The target is the tail-collar fiber protein from Brevibacillus.

Target sequence: MAQITTLHARNSYAKALGGDGSFPRVVSLAFGDGGHDPSNVTKDKPIPATQTDLFRRVATLPVEGKSYPADGVVRFSVKLIRDKIPGNAFSEAAIVDDQGKALAIQTFGLKTISPNEEFYYDWEELI

Starting binder: RRVFRFRFMSAILGLRILRENGGDIAAARKAYLALRKRLFGDDEDDDEDTFADIDAFFRQYAAQ

Predicted structure:
């Protein structure tokens, strides 16, 4: 599994600390099916630190749960069901701010959602 | 019901740990794992794939 914090997020945090902007607010999680190796769907593919969005975003879902399980940690949660993910499969995720921009991106091997299956996706951001 | 829970190390945290360890990726991984243990206790089920992911994260930022 690969992961990055986007340049947008890093620059936004720097400006907020300097008093020249606000910390970005996470409002949704995005999912895509472009984060796996097309020749081996069980493998994630490398993600450059300069990438700005998912490889192929297919859904953006509002955050359903938010908590602070430890110091410097925020947890965002969504419930995934088959009808929320076009193609019923995903291999990448991002936390997305109120401008629709990705703050952080993960890639992983392709996950499929069966008709009777519920996924809960918990993103814990450690700062 | 399936739950995927991912502990994401932000670049803010990761670059600070890397700098505090002089750019040494193995030392940075050790320091990150020690921090995670302090925050969450001994509840992580880490394997070699997890350690490789942590090292790859630090490696991509060490090249900047």
């Amino acid at each position: 599994m690969a992961q990055i914090t986007t340049l947008h997020a890093r620059n936004s945090y720097a400006k907020a600390l300097g008093g020249d902007g606000s910390f970005p607010r996470v409002v949704s999680l995005a999912f895509g099916d472009g984060g796996h190796d097309p020749s081996n769907v069980t493998k994630d593919k490398p993600i450059p630190a300069t990438q700005t969005d998912l490889f192929r975003r297919v859904a953006t879902l509002p955050v359903e749960g938010k908590s602070y399980p430890a110091d410097g940690v925020v947890r965002f949660s969504v419930k995934l069901i088959r009808d929320k993910i076009p193609g019923n499969a995903f291999s990448e995720a991002a936390i997305v701010d109120d401008q629709g921009k990705a703050l952080a991106i993960q890639t992983f091997g392709l996950k499929t959602i069966s008709p009777n299956e519920e996924f809960y996706y918990d993103w814990e951001e450690l700062i | 019901r399936r739950v995927f829970r991912f502990r994401f190390m932000s670049a803010i945290l990761g670059l600070r740990i890397l700098r505090e360890n002089g750019g040494d990726i193995a030392a940075a991984r050790k320091a990150y794992l020690a921090l995670r243990k302090r925050l969450f206790g001994d509840d992580e089920d880490d394997d070699e794939d997890t350690f490789a992911d942590i090292d790859a994260f630090f490696r991509q930022y060490a090249a900047q």

All structures and binding outcomes here are computed predictions, with no affinity measurements behind them.

What does leucine in place of the binder's Phe4 do?

Prediction: Binding is expected to stay about the same, so the starting design remains the reference, the best design so far on which each trial builds. Both side chains, on the binder's strand, lie against target Phe119, and the backbone hydrogen bonds to Tyr120 and Asp122 persist. Leucine trades a contact with target Lys111 for one with Tyr121, suggesting that a ring is optional here.

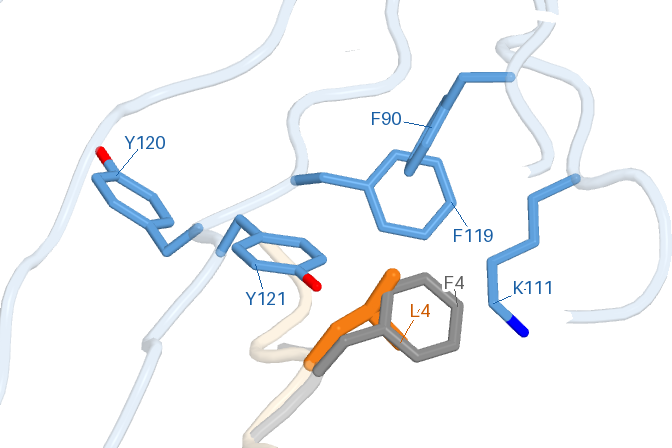
Leucine in place of binder Phe4 near target Lys111, Phe119 and Tyr121, with the old side chain gray, the new one orange and target residues blue. These views use one predicted model apiece and draw its polar contacts as dashes; the text goes by what most predictions agree on, which may be fewer bonds.

What if leucine in place of Phe4 comes with histidine in place of Phe8?

Prediction: The pair is superior by the score and becomes the reference. Further along the strand, His8 keeps phenylalanine's contacts with target Gln3, Ala104 and Trp123 while adding hydrogen bonds to Glu125 and the backbone of Ile4. Since leucine alone makes little difference, histidine probably supplies the gain, its polar ring suiting a partly polar site.

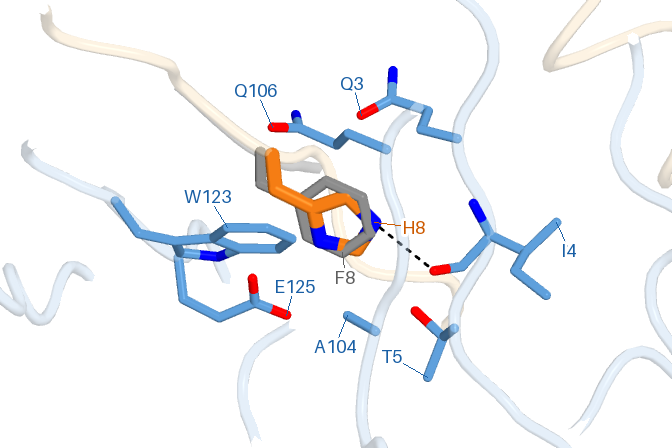
Histidine in place of binder Phe8, among target Gln3, Ile4, Trp123 and Glu125.

How does the binder fare with asparagine in place of Asp53?

Prediction: Predicted binding is weaker, and Asp53 stays. From the third helix, aspartate touches target Met1 and hydrogen-bonds to its backbone. Asparagine keeps only the touch. The lost bond apparently matters more than relief from the like charge of target Asp44 nearby.

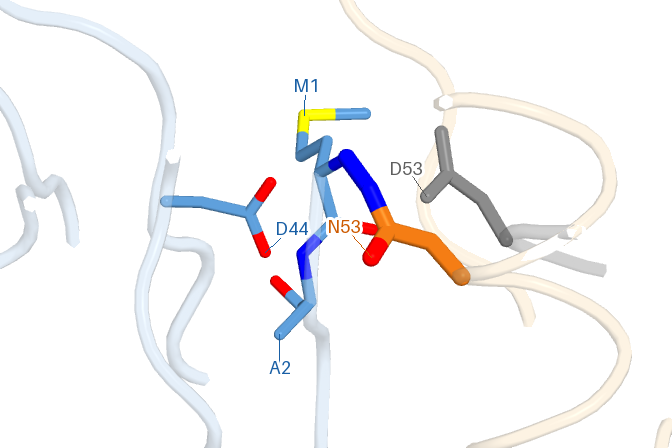
Asparagine in place of binder Asp53, beside target Met1 and Asp44.

What comes of tyrosine in place of Ala11, in the binder's first helix?

Prediction: This is a predicted loss, so alanine remains. Tyrosine preserves the contacts with target Thr5 and Arg10 and adds a hydrogen bond to Arg10. Among other shifts, however, binder Met9 loses its backbone bond to target Gln3, and binder Ile12 leaves target Tyr13. The bulky ring may displace its neighbours.

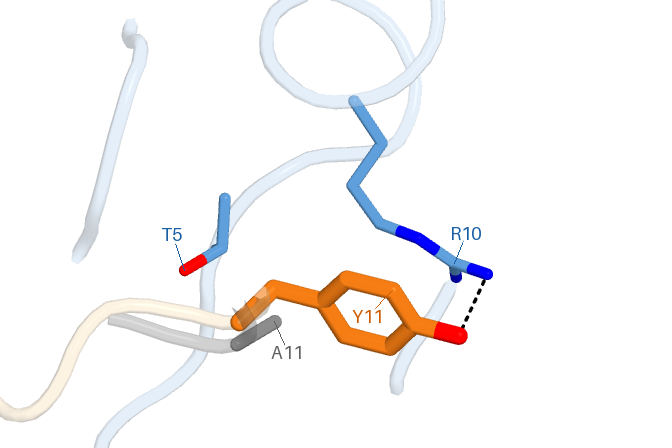
Tyrosine in place of binder Ala11, with target Thr5 and Arg10.

What is the effect of glutamate in place of Arg5 on the binder's strand?

Prediction: The replacement is inferior by the score and is dropped. Arginine forms salt bridges with target Asp122 and Glu124, despite lying near target Arg75. Glutamate pairs with Arg75 instead, giving up those bridges and putting a negative charge by Glu124. The acidic residues seem to be the more valuable partners.

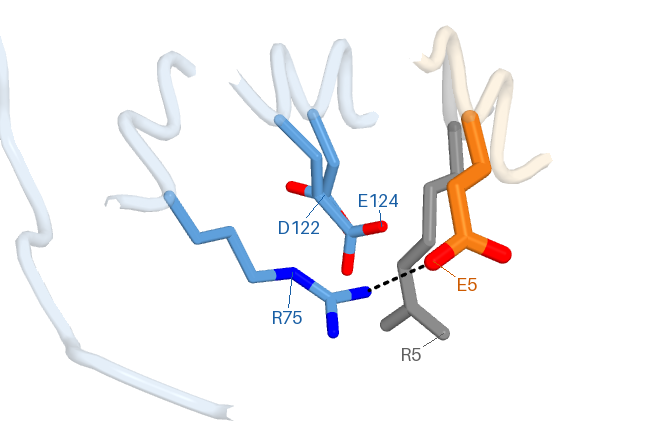
Glutamate in place of binder Arg5, near target Arg75, Asp122 and Glu124.

What happens to the binder with methionine in place of Phe6, arginine in place of His8 and tyrosine in place of Phe40?

Prediction: A large predicted loss follows, and the reference stands. In the reference, Phe6 meets target Phe108 and Tyr121, His8 bonds to target Glu125, and Phe40, in the second helix, rests on target Val73 and Leu126. The variant cannot be placed reliably on the target, so its contacts are unknown, and no single replacement can be blamed.

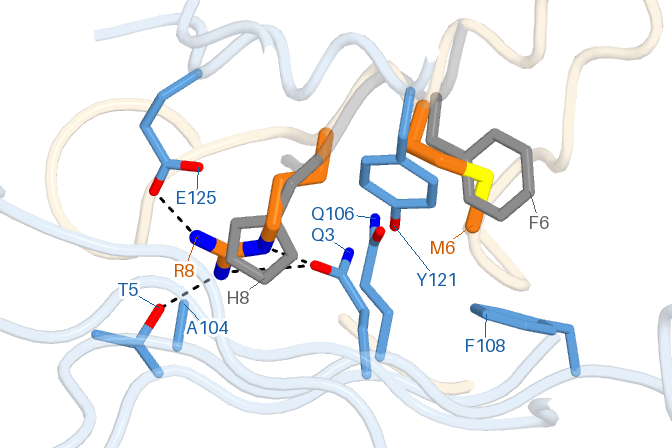
Arginine in place of binder His8 and methionine in place of Phe6, with target Gln3, Phe108, Tyr121 and Glu125.

How does valine in place of Phe57, in the binder's third helix, compare?

Prediction: Predicted binding is stronger, and valine joins the reference. Either residue touches target Gln3. With valine, the backbone of binder Arg7 bonds to target Gln3 instead of Gln106, and binder His8 settles against target Ile4. A smaller side chain may leave the strand more room, though the direct contact explains little.

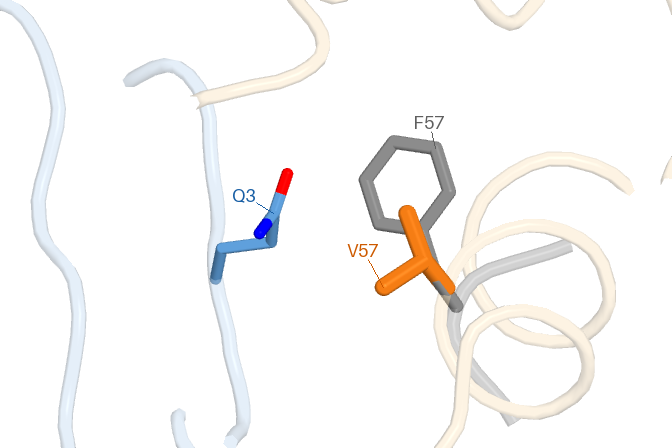
Valine in place of binder Phe57, next to target Gln3.

What does methionine in place of the binder's Phe6 do by itself?

Prediction: It brings a predicted gain and is carried forward. Methionine retains the contacts with target Met1, Phe108 and Tyr121 but leaves Lys111, while binder Leu4 now reaches target Lys111 and Tyr121. A flexible hydrophobic chain may let these strand residues share the surface better. The earlier combined loss therefore probably involves the other replacements.

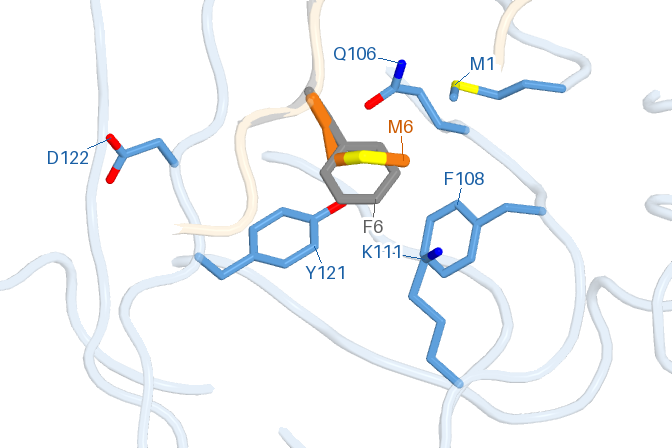
Methionine in place of binder Phe6, among target Met1, Phe108, Lys111 and Tyr121.

What about isoleucine in place of the binder's Met6?

Prediction: By the score this trial is inferior, and methionine stays. Isoleucine maintains the backbone pairing and still meets target Met1 and Tyr121, but not Phe108. Both phenylalanine and methionine touch that ring, so the shorter, branched side chain may lack the reach.

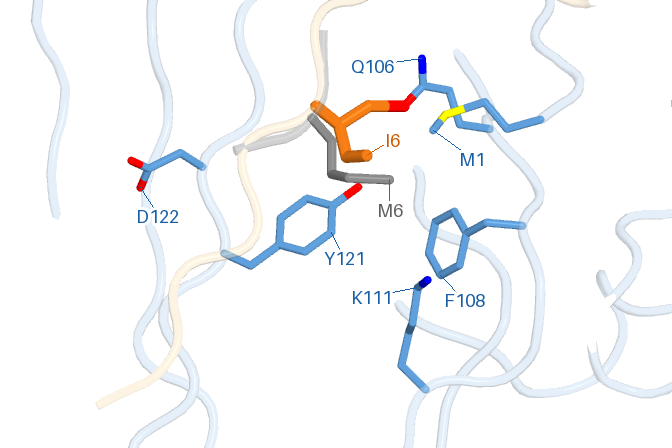
Isoleucine in place of binder Met6, with target Met1, Phe108 and Tyr121.

What follows from glutamine in place of Arg1, aspartate in place of Glu44 and isoleucine in place of Asp49, all in binder loops?

Prediction: Together they strengthen predicted binding and make a new reference. Glutamine lies against target Tyr120 as arginine does, and binder position 44 has no lasting contact either way. Ile49 grazes target Met1 and Gln3, whereas aspartate has no steady partner. These small differences do not show which replacement helps.

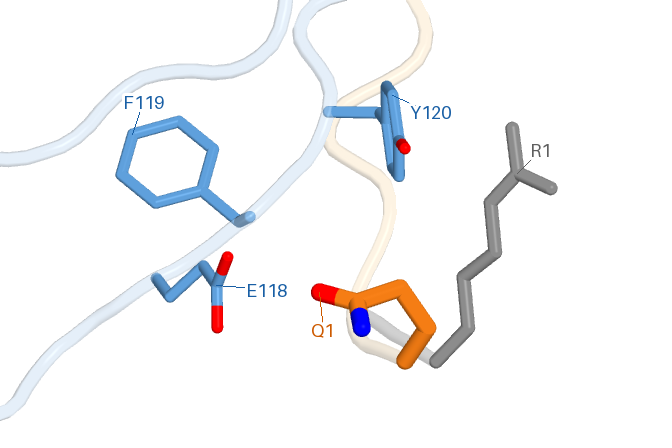
Glutamine in place of binder Arg1, by target Glu118, Phe119 and Tyr120.

What does arginine in place of the binder's Gln1 do in this setting?

Prediction: Arginine is superior by the score and returns to the reference. Both residues touch target Tyr120, so the local contacts offer no clear reason, although binder Ile49 now sits against target Met1. The preceding gain thus probably comes from binder position 49 or 44.

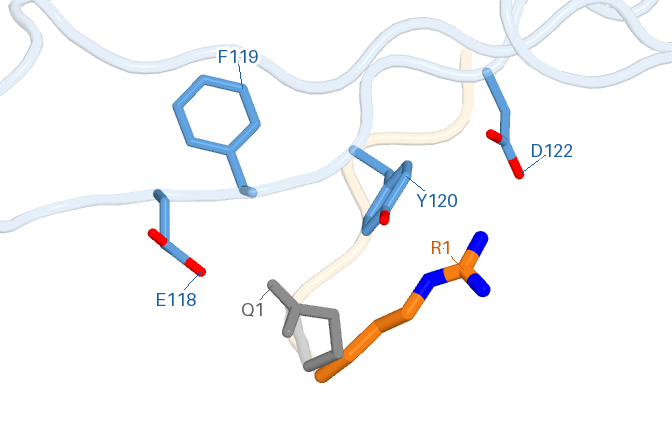
Arginine in place of binder Gln1, near target Glu118, Tyr120 and Asp122.

How does the binder respond to isoleucine in place of Phe40, tyrosine in place of Val57 and isoleucine in place of Gln60?

Prediction: Predicted binding is much weaker, and none is kept. Ile40 gives up phenylalanine's hydrophobic contacts with target Val73 and Leu126 and only brushes Glu124. Ile60 cannot make glutamine's side-chain hydrogen bond to the backbone of target Ile47. Tyr57 still touches target Gln3 but restores bulk there. Any of these helix replacements could contribute.

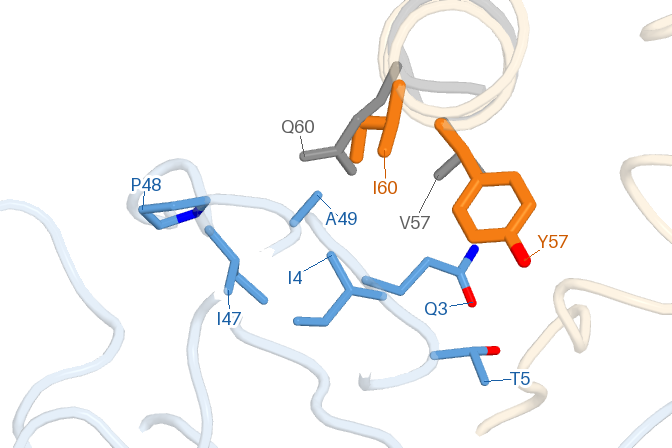
Isoleucine in place of binder Gln60 and tyrosine in place of Val57, with target Gln3, Ile47 and Ala49.

What is the result of tyrosine in place of the binder's Arg5?

Prediction: The predicted loss is large, so arginine remains. Tyrosine leans on target Asp122, but the salt bridges to Asp122 and Glu124 disappear. Like the glutamate trial, this suggests that the acidic patch favors a positive side chain.

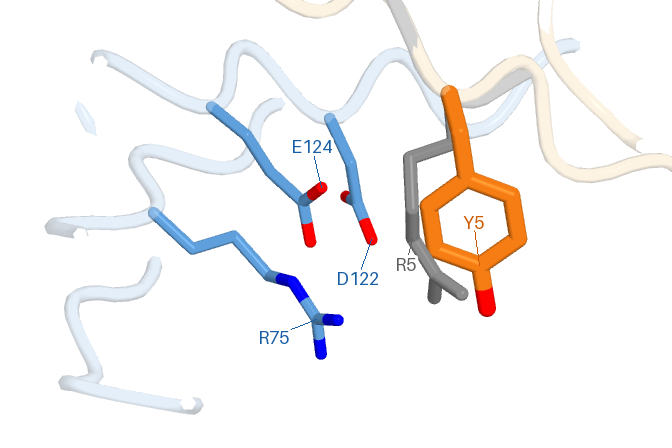
Tyrosine in place of binder Arg5, beside target Arg75, Asp122 and Glu124.

What if the binder has methionine in place of Glu48 and phenylalanine in place of Tyr61?

Prediction: The pair is inferior by the score and is set aside. In the loop, Met48 touches target Lys111 but cannot form glutamate's salt bridge with it. In the third helix, Phe61 loses tyrosine's faint contact with target Thr5. The missing charge pair is a plausible cause, though neither replacement is tested alone.

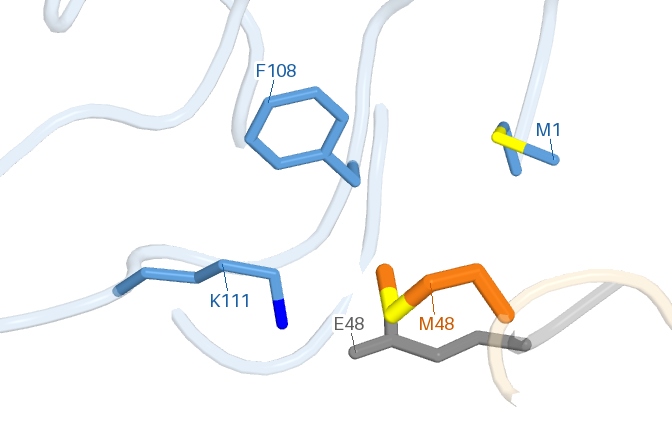
Methionine in place of binder Glu48, near target Met1, Phe108 and Lys111.

How do phenylalanine in place of Leu4, tyrosine in place of Phe40 and phenylalanine in place of Val57 affect the binder?

Prediction: They weaken predicted binding greatly, leaving the reference unchanged. Phe4 has the same partners as leucine, and Phe57 still meets target Gln3, though it undoes an earlier gain. Tyr40 hydrogen-bonds to target Glu124 and keeps Leu126 but leaves Val73. Its hydroxyl may draw the ring off a hydrophobic patch, but this trial cannot separate the effects.

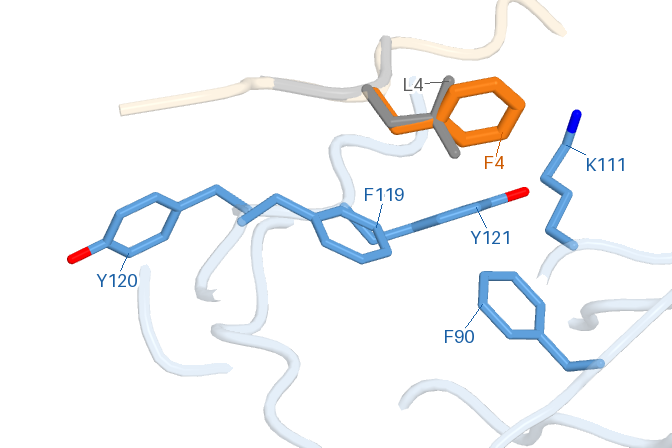
Phenylalanine in place of binder Leu4, among target Lys111, Phe119 and Tyr121.

What happens with serine in place of the binder's Ile49?

Prediction: Serine is far inferior by the score, and isoleucine stays. Ile49 rests against target Met1, which the small, polar serine scarcely reaches, and binder Asp53 also loses its packing against that methionine. Hydrophobic cover for Met1 appears valuable, supporting a role for Ile49 in the earlier gain from the loops.

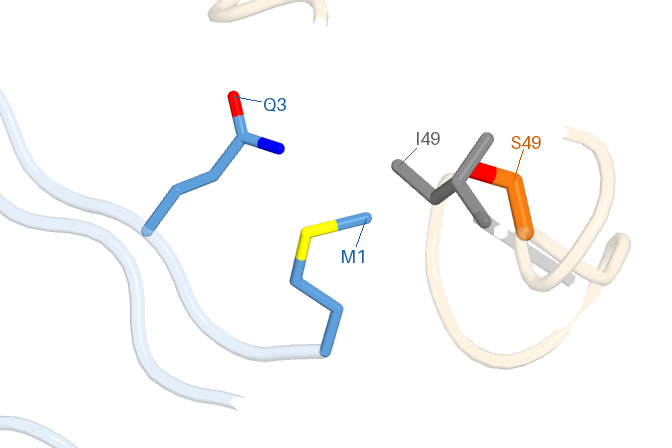
Serine in place of binder Ile49, with target Met1 and Gln3.

What does arginine in place of Leu39 do in the binder's second helix?

Prediction: It causes a large predicted loss and is not retained. Leucine touches target Ala70, whereas arginine hydrogen-bonds to the backbones of target Asp71, Gly72 and Ile127. Elsewhere, binder Glu48 loses its bridge to target Lys111, and target Met1 loses its contact with binder Ile49 and its bond to binder Asp53. The new bonds may come at the cost of the overall fit.

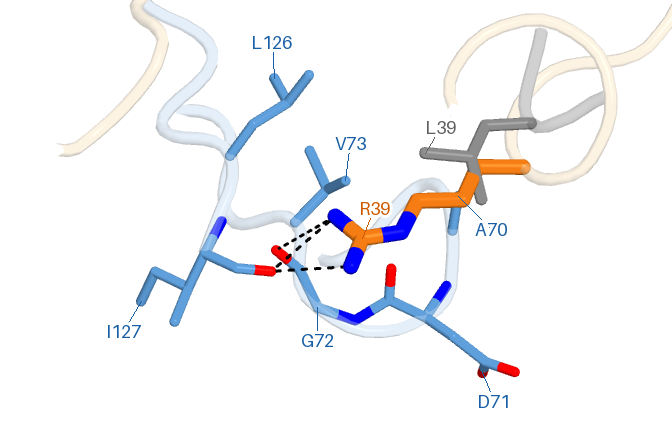
Arginine in place of binder Leu39, by target Ala70, Asp71, Gly72 and Ile127.

How does the binder fare with asparagine in place of Arg1, aspartate in place of Ser10 and arginine in place of Gln64?

Prediction: Predicted binding is far weaker, and the reference holds. Asn1 still touches target Tyr120. Asp10, just past the strand, gains a hydrogen bond to target Tyr13, but loses serine's side-chain bond to the Leu126 backbone and approaches the like charge of Glu125. At the binder's end, Arg64 lacks glutamine's bond to target Arg10. Charge repulsion could matter at either site, but the effects are not isolated.

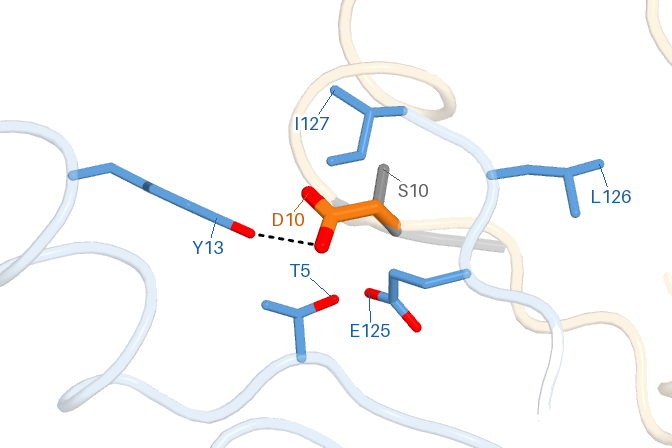
Aspartate in place of binder Ser10, near target Tyr13, Glu125 and Leu126.

What comes of alanine in place of the binder's His8?

Prediction: The score rates it far inferior, so histidine is kept. Alanine preserves the backbone pairing and touches target Trp123 and Glu125, but loses the contacts with Gln3 and Ala104 and the hydrogen bonds to Ile4 and Glu125. Set beside phenylalanine, it suggests that this site rewards both filling the space and bonding to its polar groups.

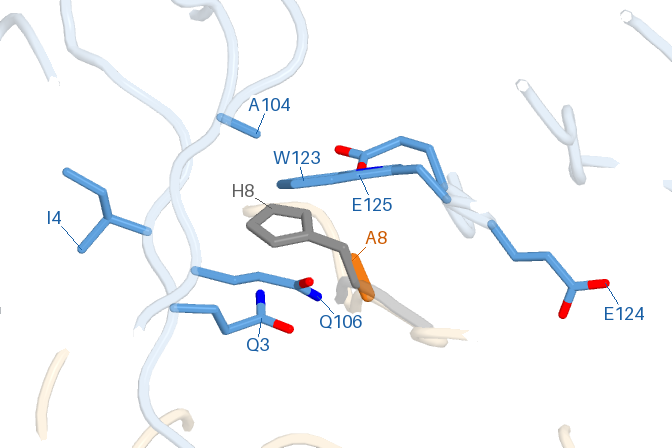
Alanine in place of binder His8, among target Gln3, Ile4, Ala104, Trp123 and Glu125.

Which design ranks highest overall?

It is the reference carrying leucine in place of Phe4, methionine in place of Phe6, histidine in place of Phe8, aspartate in place of Glu44, isoleucine in place of Asp49 and valine in place of Phe57. It is far superior to the starting binder by the score, and its interface is modelled with confidence.

Best binder: RRVLRMRHMSAILGLRILRENGGDIAAARKAYLALRKRLFGDDDDDDEITFADIDAVFRQYAAQ

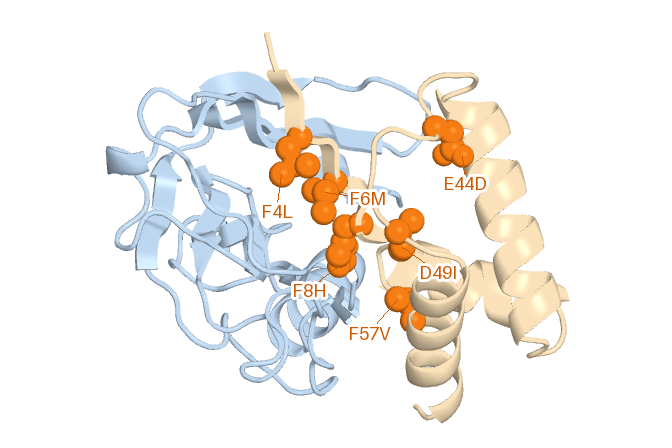
The whole complex, with the target pale blue, the binder pale orange and side chains that differ from the start as orange spheres.

What does this target want from a binder?

The predictions favor a strand and adjoining loop whose backbone pairs with target Tyr120, Asp122, Glu124 and Leu126. On that strand they prefer binder Arg5 for the target's acidic Asp122 and Glu124, a flexible Met6 reaching target Phe108, and His8 bonding to target Ile4 and Glu125. Binder position 4 accepts leucine or phenylalanine, and position 1 does better with arginine than glutamine.

Around the strand, they favor hydrophobic Ile49 and hydrogen-bonding Asp53 on the binder against target Met1, Leu39 against target Ala70, and compact side chains at binder positions 11 and 57. Binder Ser10, Phe40, Glu48, Gln60 and Gln64 also look worth keeping, though that evidence comes only from combined replacements.

They disfavor removing the charge at binder position 5 or 53, shrinking position 8 or 49, and putting tyrosine at 11 or arginine at 39, where new hydrogen bonds come with lost contacts elsewhere.